The starting design is an 80-residue minibinder against 2-dehydro-3-deoxy-D-gluconate 5-dehydrogenase from Alphaproteobacteria. Every structure and outcome here is a computed prediction, and real binding may differ.

Target sequence: MTYPAFDLTGKTALVTGGNSGIGLGMAEALARADADICIWGTNEQKNSLASEKLTRHGIKVLALQCDVAVETAVEDAFAKTLDALGQVDAWFCQCRCRRVGQVLR

Starting design: QDEEIKELLEKYGLDEEAVGPAELFIIDRNTKEIKRVIKFQNIDGKTVPMKDMSDEEIEKYLKEIGFLIAMALIKEIADQ

A model of the two together, with the target as the first chain:
């Protein structure tokens, strides 16, 4: 392990809006640091393409369809994220971040 | 100008808040409680050169912004 301050091995990050643009850029940096990645996005084709790009870093990737404006969708997506990846250490929220505390309780 | 940014955000599935202030929630993996909230400033959308850019150029630019933001925050995640 050459760069411990930039090594996220064993960490899992969730990036809302992570299937394109700013969110995908954040997810790629985190994957390059060896974090496992979950992205949420509303567009399934963009989700699939982003997942394909992120898995090239040799980490676990989960991509879920989720409209973060809908509380029950956020609750369901977070439960699926925990079930698949075991944990979330960091949640990057660039959208309307209404219910993060409620979902985590 | 604002309308052009809004159209770009919609095209890429981002709302207007995605280019402004954002939050990183650092989470205790055992309790699932928020340990830390880091608020950070995205790169100001006013400096994005939207004029005369293709959709592919805009996407690349936005990805570069996101990459730099996350790089600046990796240490905070690693140190928990």
């Amino acid at each position: 392990m050459t760069y411990p301050a930039f090594d996220l091995t064993g960490k899992t990050a969730l990036v809302t809006g992570g299937n394109s643009g700013i969110g995908l850029g954040m997810a790629e940096a985190l994957a390059r640091a060896d974090a496992d990645i979950c992205i949420w996005g509303t567009n399934e084709q963009k989700n699939s393409l982003a997942s394909e790009k992120l898995t090239r870093h040799g980490i676990k990737v989960l991509a879920l369809q989720c409209d973060v404006a809908v509380e029950t969708a956020v609750e369901d997506a977070f439960a699926k994220t925990l079930d698949a990846l075991g944990q979330v250490d960091a949640w990057f929220c660039q959208c309307r971040c209404r219910r993060v505390g409620q979902v985590l309780r | 100008q604002d309308e052009e940014i809004k159209e770009l955000l919609e095209k890429y599935g981002l709302d207007e808040e995605a280019v402004g202030p954002a939050e990183l929630f650092i989470i205790d993996r055992n309790t699932k409680e928020i340990k830390r909230v880091i608020k950070f400033q995205n790169i100001d959308g006013k400096t994005v050169p939207m004029k005369d850019m293709s959709d592919e150029e805009i996407e690349k630019y936005l990805k570069e912004i996101g990459f730099l933001i996350a790089m600046a925050l990796i240490k905070e995640i690693a140190d928990q």

The binder's first strand pairs with a target strand, its E23, F25 and I27 making backbone hydrogen bonds to target C93, W91 and D89. In the following loop, binder R29 forms a salt bridge with target D89. The binder's second helix, from E59 to I77, lies across target residues 20 to 33 and reaches target F6, L8 and F92.

Each design modifies the incumbent, the best design so far, and is compared with it. Swaps are always in the binder.

## Design 1

A18V+E23D+K32E is expected to be a weaker binder than the start. Binder position 18 still only grazes target I22, and D23 keeps the backbone bond to target C93. The clearest change is in the loop, where K32 rested against target L82 and E32 makes only glancing contacts. That loss may contribute, but it is not tested alone.

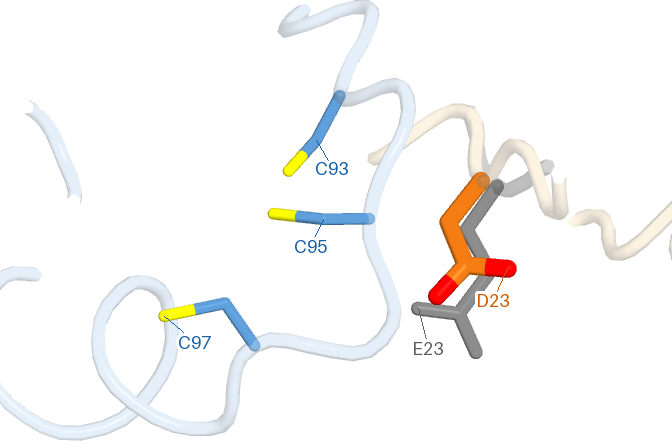
E23D beside target C93, C95 and C97, with the old side chain gray, the new one orange and target residues blue. These views use one predicted model apiece and draw its polar contacts as dashes; some don't hold up in repeat predictions, and the text doesn't count them.

## Design 2

Y12L+I27E+K75T scores far below the incumbent, and the model cannot place it reliably. Binder Y12 and K75 had little or no contact, whereas I27 sat among target V88, D89, W91 and L104. Putting a carboxylate into this mostly hydrophobic site, next to an aspartate, is the likeliest cause.

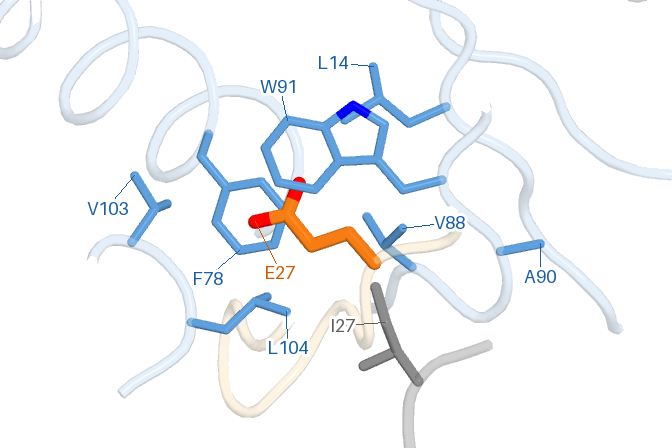
I27E laid onto the earlier pose, near target V88, A90, W91 and L104.

## Design 3

Predicted affinity is lower for Y12A+E23D+I26L. Binder position 12 stays off the interface, D23 retains its bond to target C93, and L26, like the isoleucine before it, only brushes the target strand. Binder M71 even gains contact with target F6, so the contacts do not explain the decline.

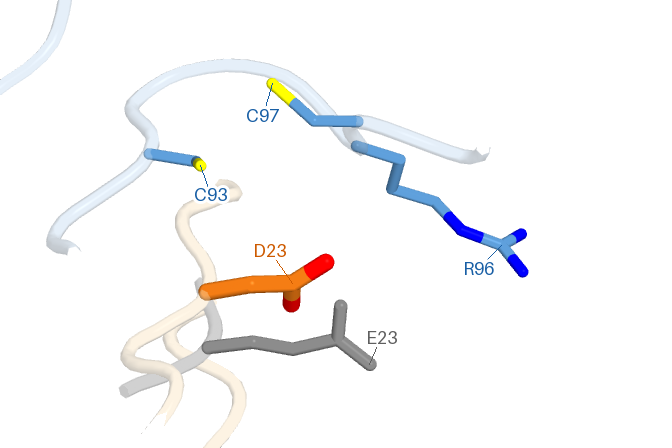
E23D with target C93, R96 and C97.

## Design 4

V19F+R29H+G66L is computed to be unfavorable. Binder F19 loses the valine's contact with target I22. H29 hydrogen-bonds to target D89 but gives up arginine's salt bridge and its bond to the target G10 backbone. L66 adds bulk where glycine lay close to the target helix, which may be why the pose shifts and binder E59 and L62 leave target G21.

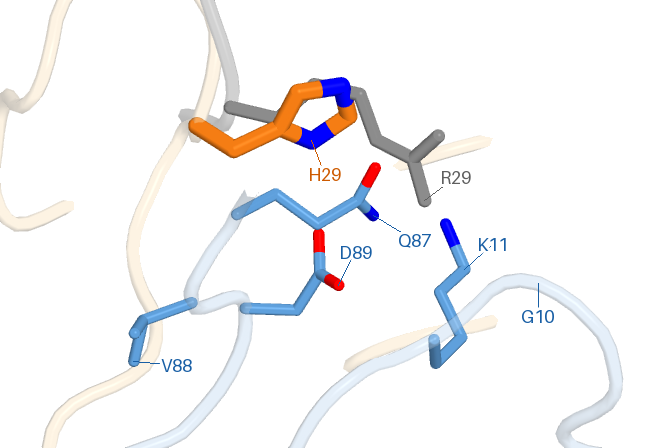
R29H with target G10, K11, Q87 and D89.

## Design 5

L14Q+A22K+I77A is expected to hurt. Binder position 14 has no lasting contact in either form. K22 trades alanine's contact with target Q94 for a backbone bond to target C93, and the pose moves. A77 no longer reaches target L8, A90 and F92, suggesting that the helix needs a larger hydrophobic anchor here.

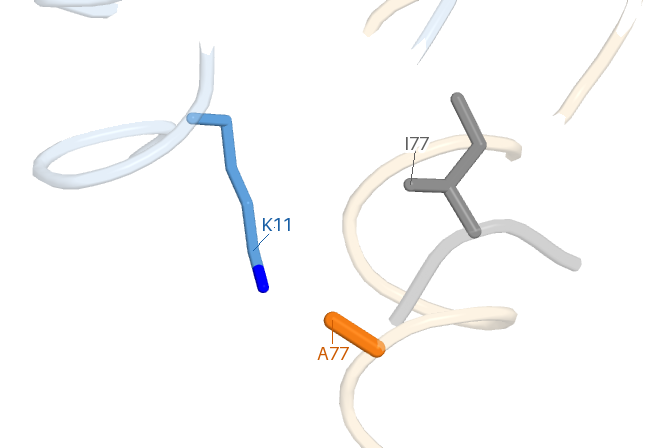
I77A near target K11, with the old binder laid onto the new pose.

## Design 6

E23D+E59K+Q80L is expected to be a much weaker binder, and its placement is uncertain. Binder E59 and Q80 had hydrogen-bonded to the backbone of target G21 and D89. Reversing one's charge and making the other nonpolar could loosen both ends of the helix. D23 held its strand bond in earlier designs, though it may share the blame.

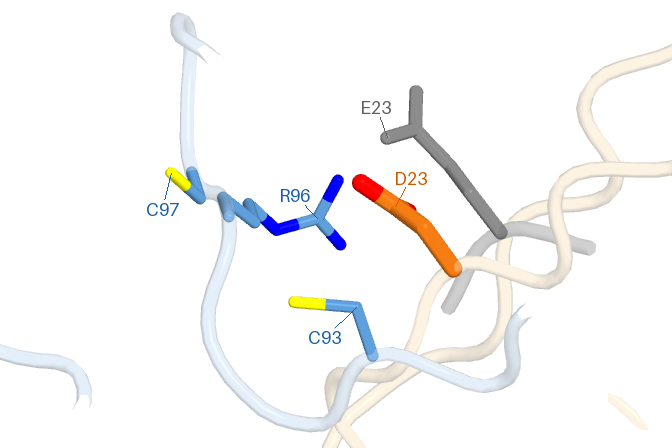
E23D shown against target C93, R96 and C97.

## Design 7

Predicted affinity is far lower with G13L+E17D+A70M, and no dependable pose emerges. Binder G13 and E17 were off the interface, while A70 sat directly against target M26. Methionine probably needs more room than the two helices leave, although losing the loop glycine could also disturb the binder's fold.

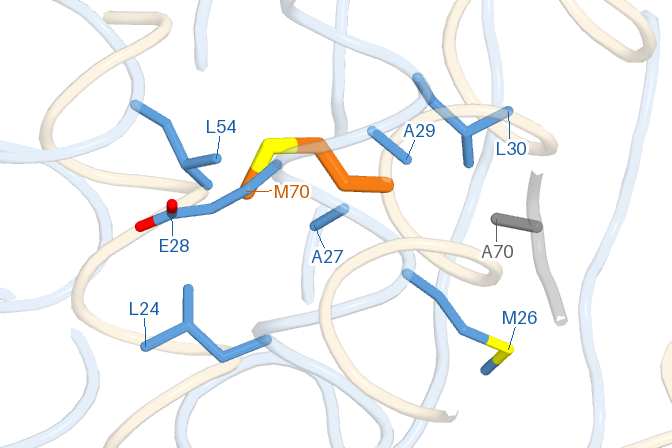
A70M laid onto the earlier pose, near target M26, A29 and L30.

## Design 8

A18D+G66F+Q80R scores well below the incumbent, with no trustworthy placement. Binder G66 lay just off target I22, G25 and M26, where a phenyl ring could push the helices apart. That reading fits the shift seen with leucine. The design also puts a charge near target I22 and replaces the glutamine that bonded to target D89.

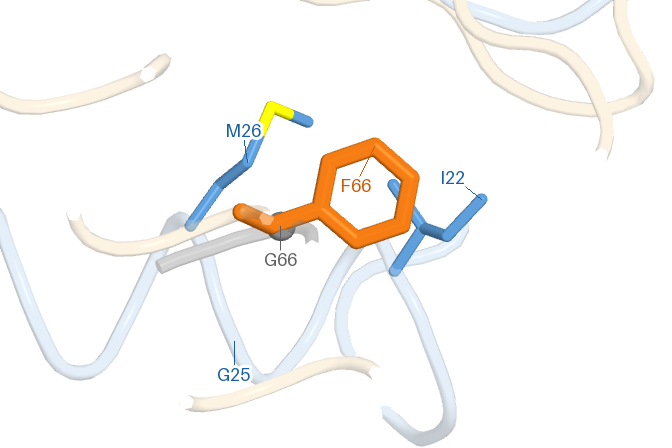
G66F laid onto the earlier pose, facing target I22, G25 and M26.

## Design 9

L24M+I26Y+F67D is computed to be strongly unfavorable, and its pose is unresolved. Binder F67 covered target G25, E28, A29 and R32. Aspartate offers little of that surface and may be repelled by target E28. The strand swaps could add to the damage, since binder L24 fitted against target A90 and F92, and tyrosine is much bulkier than I26.

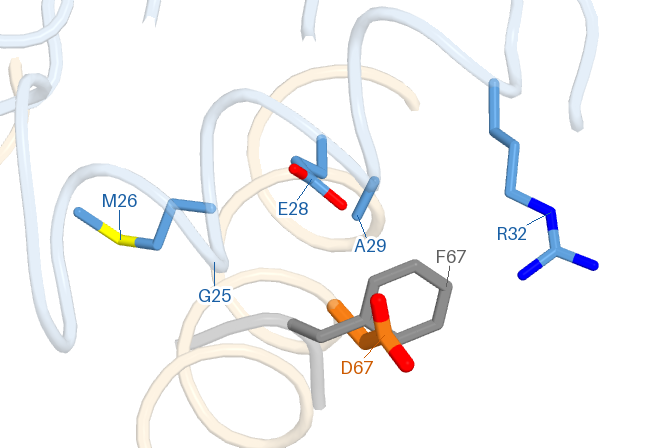
F67D laid onto the earlier pose, by target G25, E28, A29 and R32.

## Design 10

E17R+K32R+I77V scores below the incumbent. Binder R17 stays clear of the target, and R32 contacts target L104 in place of L82. In a shifted pose, V77 meets target K11 instead of L8, A90 and F92. Both smaller replacements for I77 thus accompany loss of this patch, though neither is tested alone.

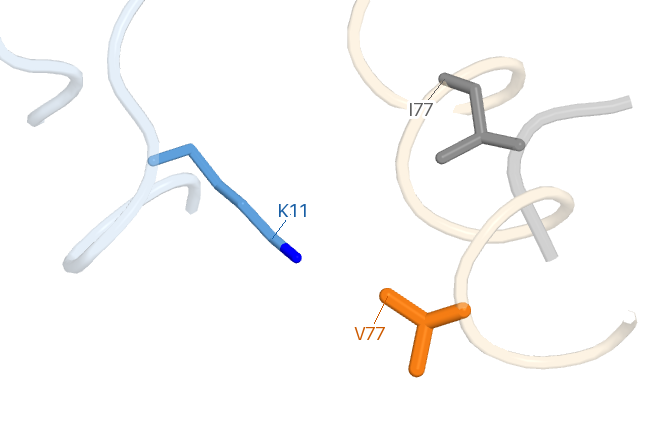
I77V near target K11, with the old binder laid onto the new pose.

## Design 11

L24G+F25L+I26T is expected to hurt badly, and the model finds no reliable way to seat it. Glycine removes the side chain that met target A90 and F92, and it favors strands poorly. Leucine replaces the ring that lay against target W91, C93 and V100. Together with the more polar T26, these swaps plausibly undermine the strand pairing.

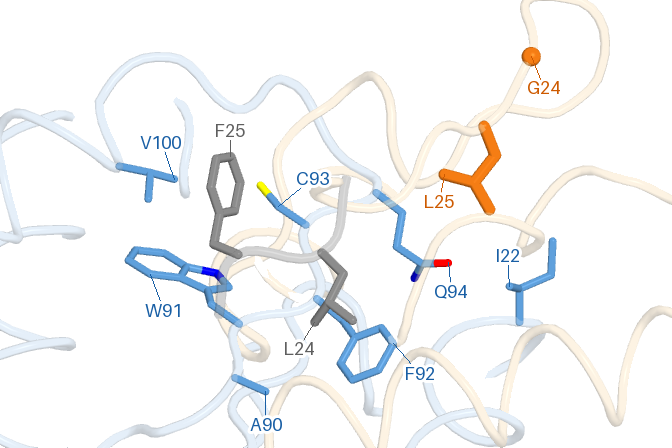
F25L and L24G laid onto the earlier pose, along target A90, W91, F92, C93 and V100.

## Design 12

D44T is expected to be a stronger binder and becomes the incumbent. Neither residue at this binder loop position holds a target contact, but neighboring I43 now settles against target I22. The benefit appears indirect, perhaps from a change in loop shape or the removal of a charge.

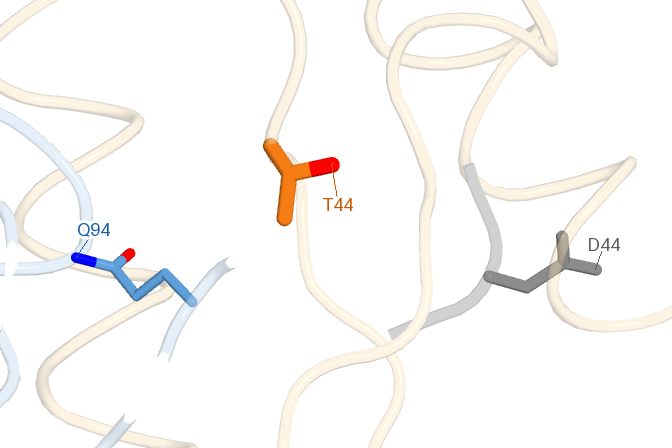
D44T near target Q94, with the old binder laid onto the new pose.

## Design 13

Predicted affinity is higher with E23L+I43T+F67Y, and all three swaps carry forward. Binder L23 preserves the backbone bond to target C93, while T43 loses most of the contact with target I22. Y67 keeps an aromatic ring over target E28, A29 and R32 and adds a bond to target G25. That bond is between backbones, so it may reflect better helix seating rather than a direct role for the hydroxyl.

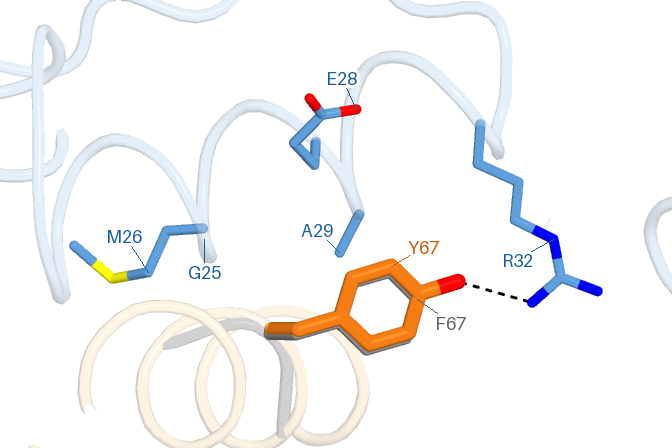
F67Y with target G25, E28, A29 and R32.

## Design 14

G20I+L23E+T43I scores above the incumbent and replaces it. Two swaps are reversions: binder E23 keeps the bond to target C93, and I43 recovers its contact with target I22. The new I20 lightly touches target Q94 and C95 and may stiffen the strand. Binder R29 gains a hydrogen bond to target Q87, while F40 leaves target F92. No single swap can be credited.

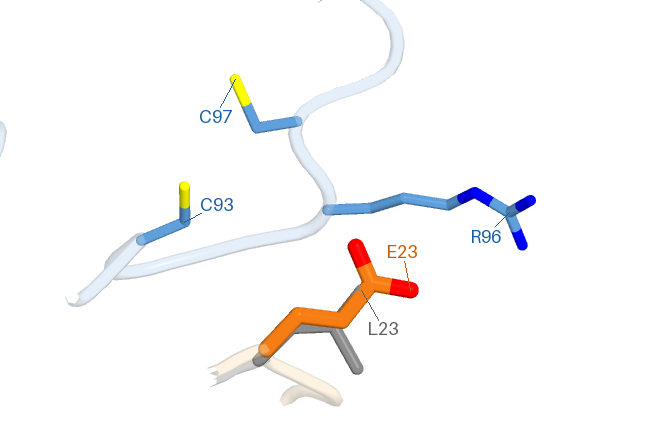
L23E beside target C93, R96 and C97.

## Design 15

N42L is computed to be unfavorable. In the binder's second strand, N42 hydrogen-bonded to both the backbone and side chain of target Q94. Leucine touches target I22 and Q94 but cannot make those bonds. Binder I43 and I65 also lose target I22, and I69 loses target M26, so the amide seems to position a wider region.

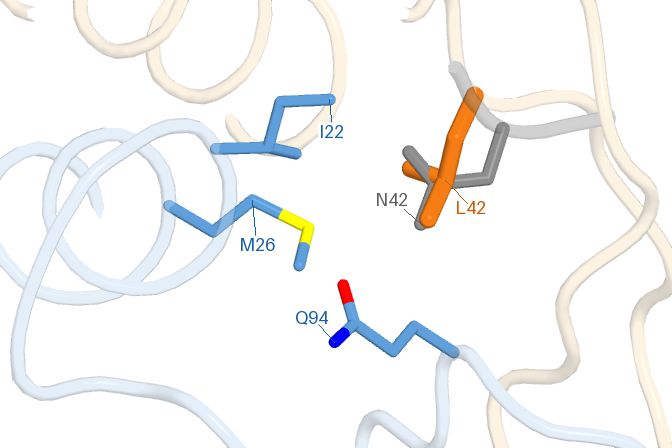
N42L among target I22, M26 and Q94.

## Design 16

I20V+E33D+I69V is expected to be a weaker binder. Binder V20 no longer reaches target Q94 and C95, V69 only skims target M26, and position 33 remains off the interface. Binder N42 also loses its bond to the target Q94 backbone. Trimming both isoleucines probably loosens the fit.

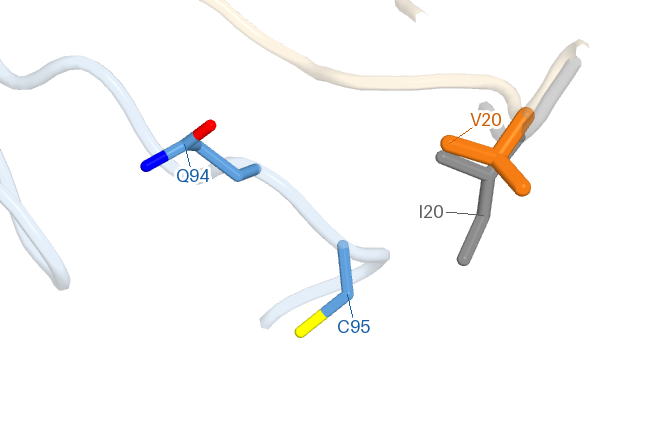
I20V near target Q94 and C95.

## Design 17

Predicted affinity is much lower for I43V+E59D+A70S. Binder V43 still meets target I22, and D59 keeps the bond to target G21 but loses target S20. S70 adds a hydrogen bond to the target M26 backbone, yet a hydroxyl may be costly in this nonpolar spot. Binder N42 and I65 also lose contacts, but these modest changes do not fully explain so large a drop.

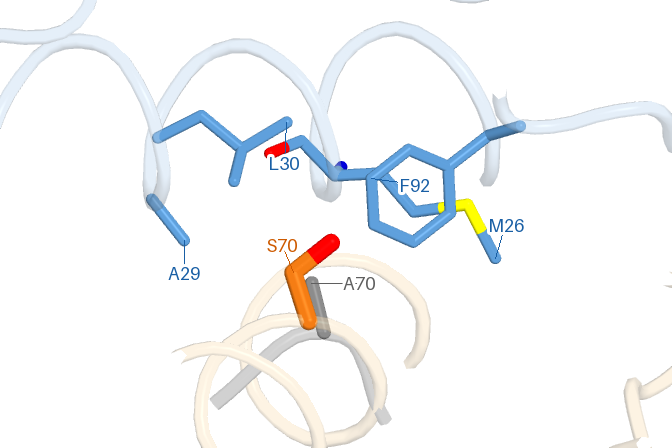
A70S with target M26, A29, L30 and F92.

## Design 18

A22V is expected to hurt. Binder A22 nestled against target Q94 and C95, whereas valine contacts target M26. Binder P21 gains a backbone bond to target C95, but N42 loses its bonds to target Q94 and F40 loses target M26. The branched side chain apparently crowds this corner.

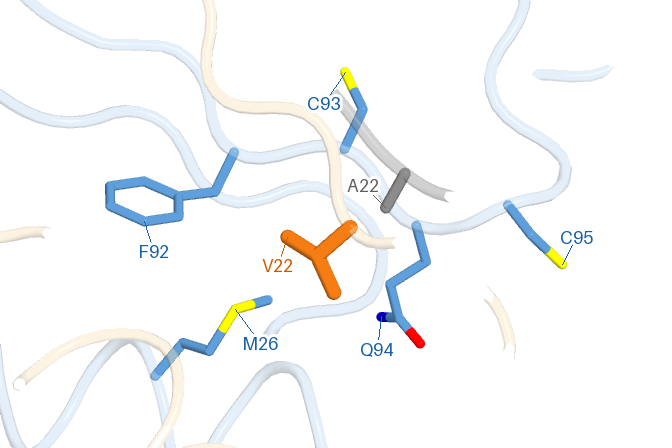
A22V among target M26, F92, Q94 and C95.

## The final design

Design 14 is the best overall, carrying G20I+D44T+F67Y relative to the start. Its predicted affinity is far higher, and its interface is modelled with confidence.

Final sequence: QDEEIKELLEKYGLDEEAVIPAELFIIDRNTKEIKRVIKFQNITGKTVPMKDMSDEEIEKYLKEIGYLIAMALIKEIADQ

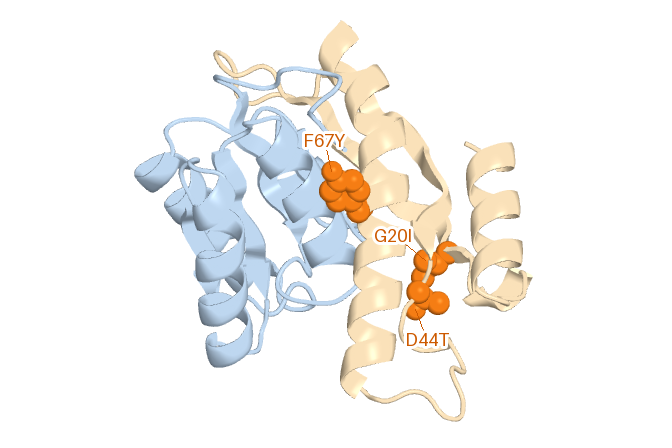
The final complex, with the target pale blue, the binder pale orange and side chains that differ from the start as orange spheres.

## What this target wants

The predictions favor a binder strand paired along target D89 to R96, with hydrophobic L24, F25 and I27 covering target A90, W91, F92, V100 and L104. Binder position 23 bonds through its backbone and accepts glutamate or leucine, though every design with aspartate scores lower. Binder R29 supplies a long, positive side chain for target D89.

Near target Q94, single swaps give the firmest guidance: a small alanine at binder 22, a hydrogen-bonding asparagine at 42, and threonine over aspartate at 44. Isoleucines at binder 20 and 43 are also part of the best combination.

Along the binder helix, the predictions favor glutamate at 59, glycine at 66, an aromatic ring at 67, alanine at 70, and isoleucines at 69 and 77 against target M26 and the L8, A90 and F92 patch. They disfavor bulk where the helices meet, acidic residues at binder 27 or 67, and shortened hydrophobic anchors. These last preferences come from combined swaps, so each is less certain on its own.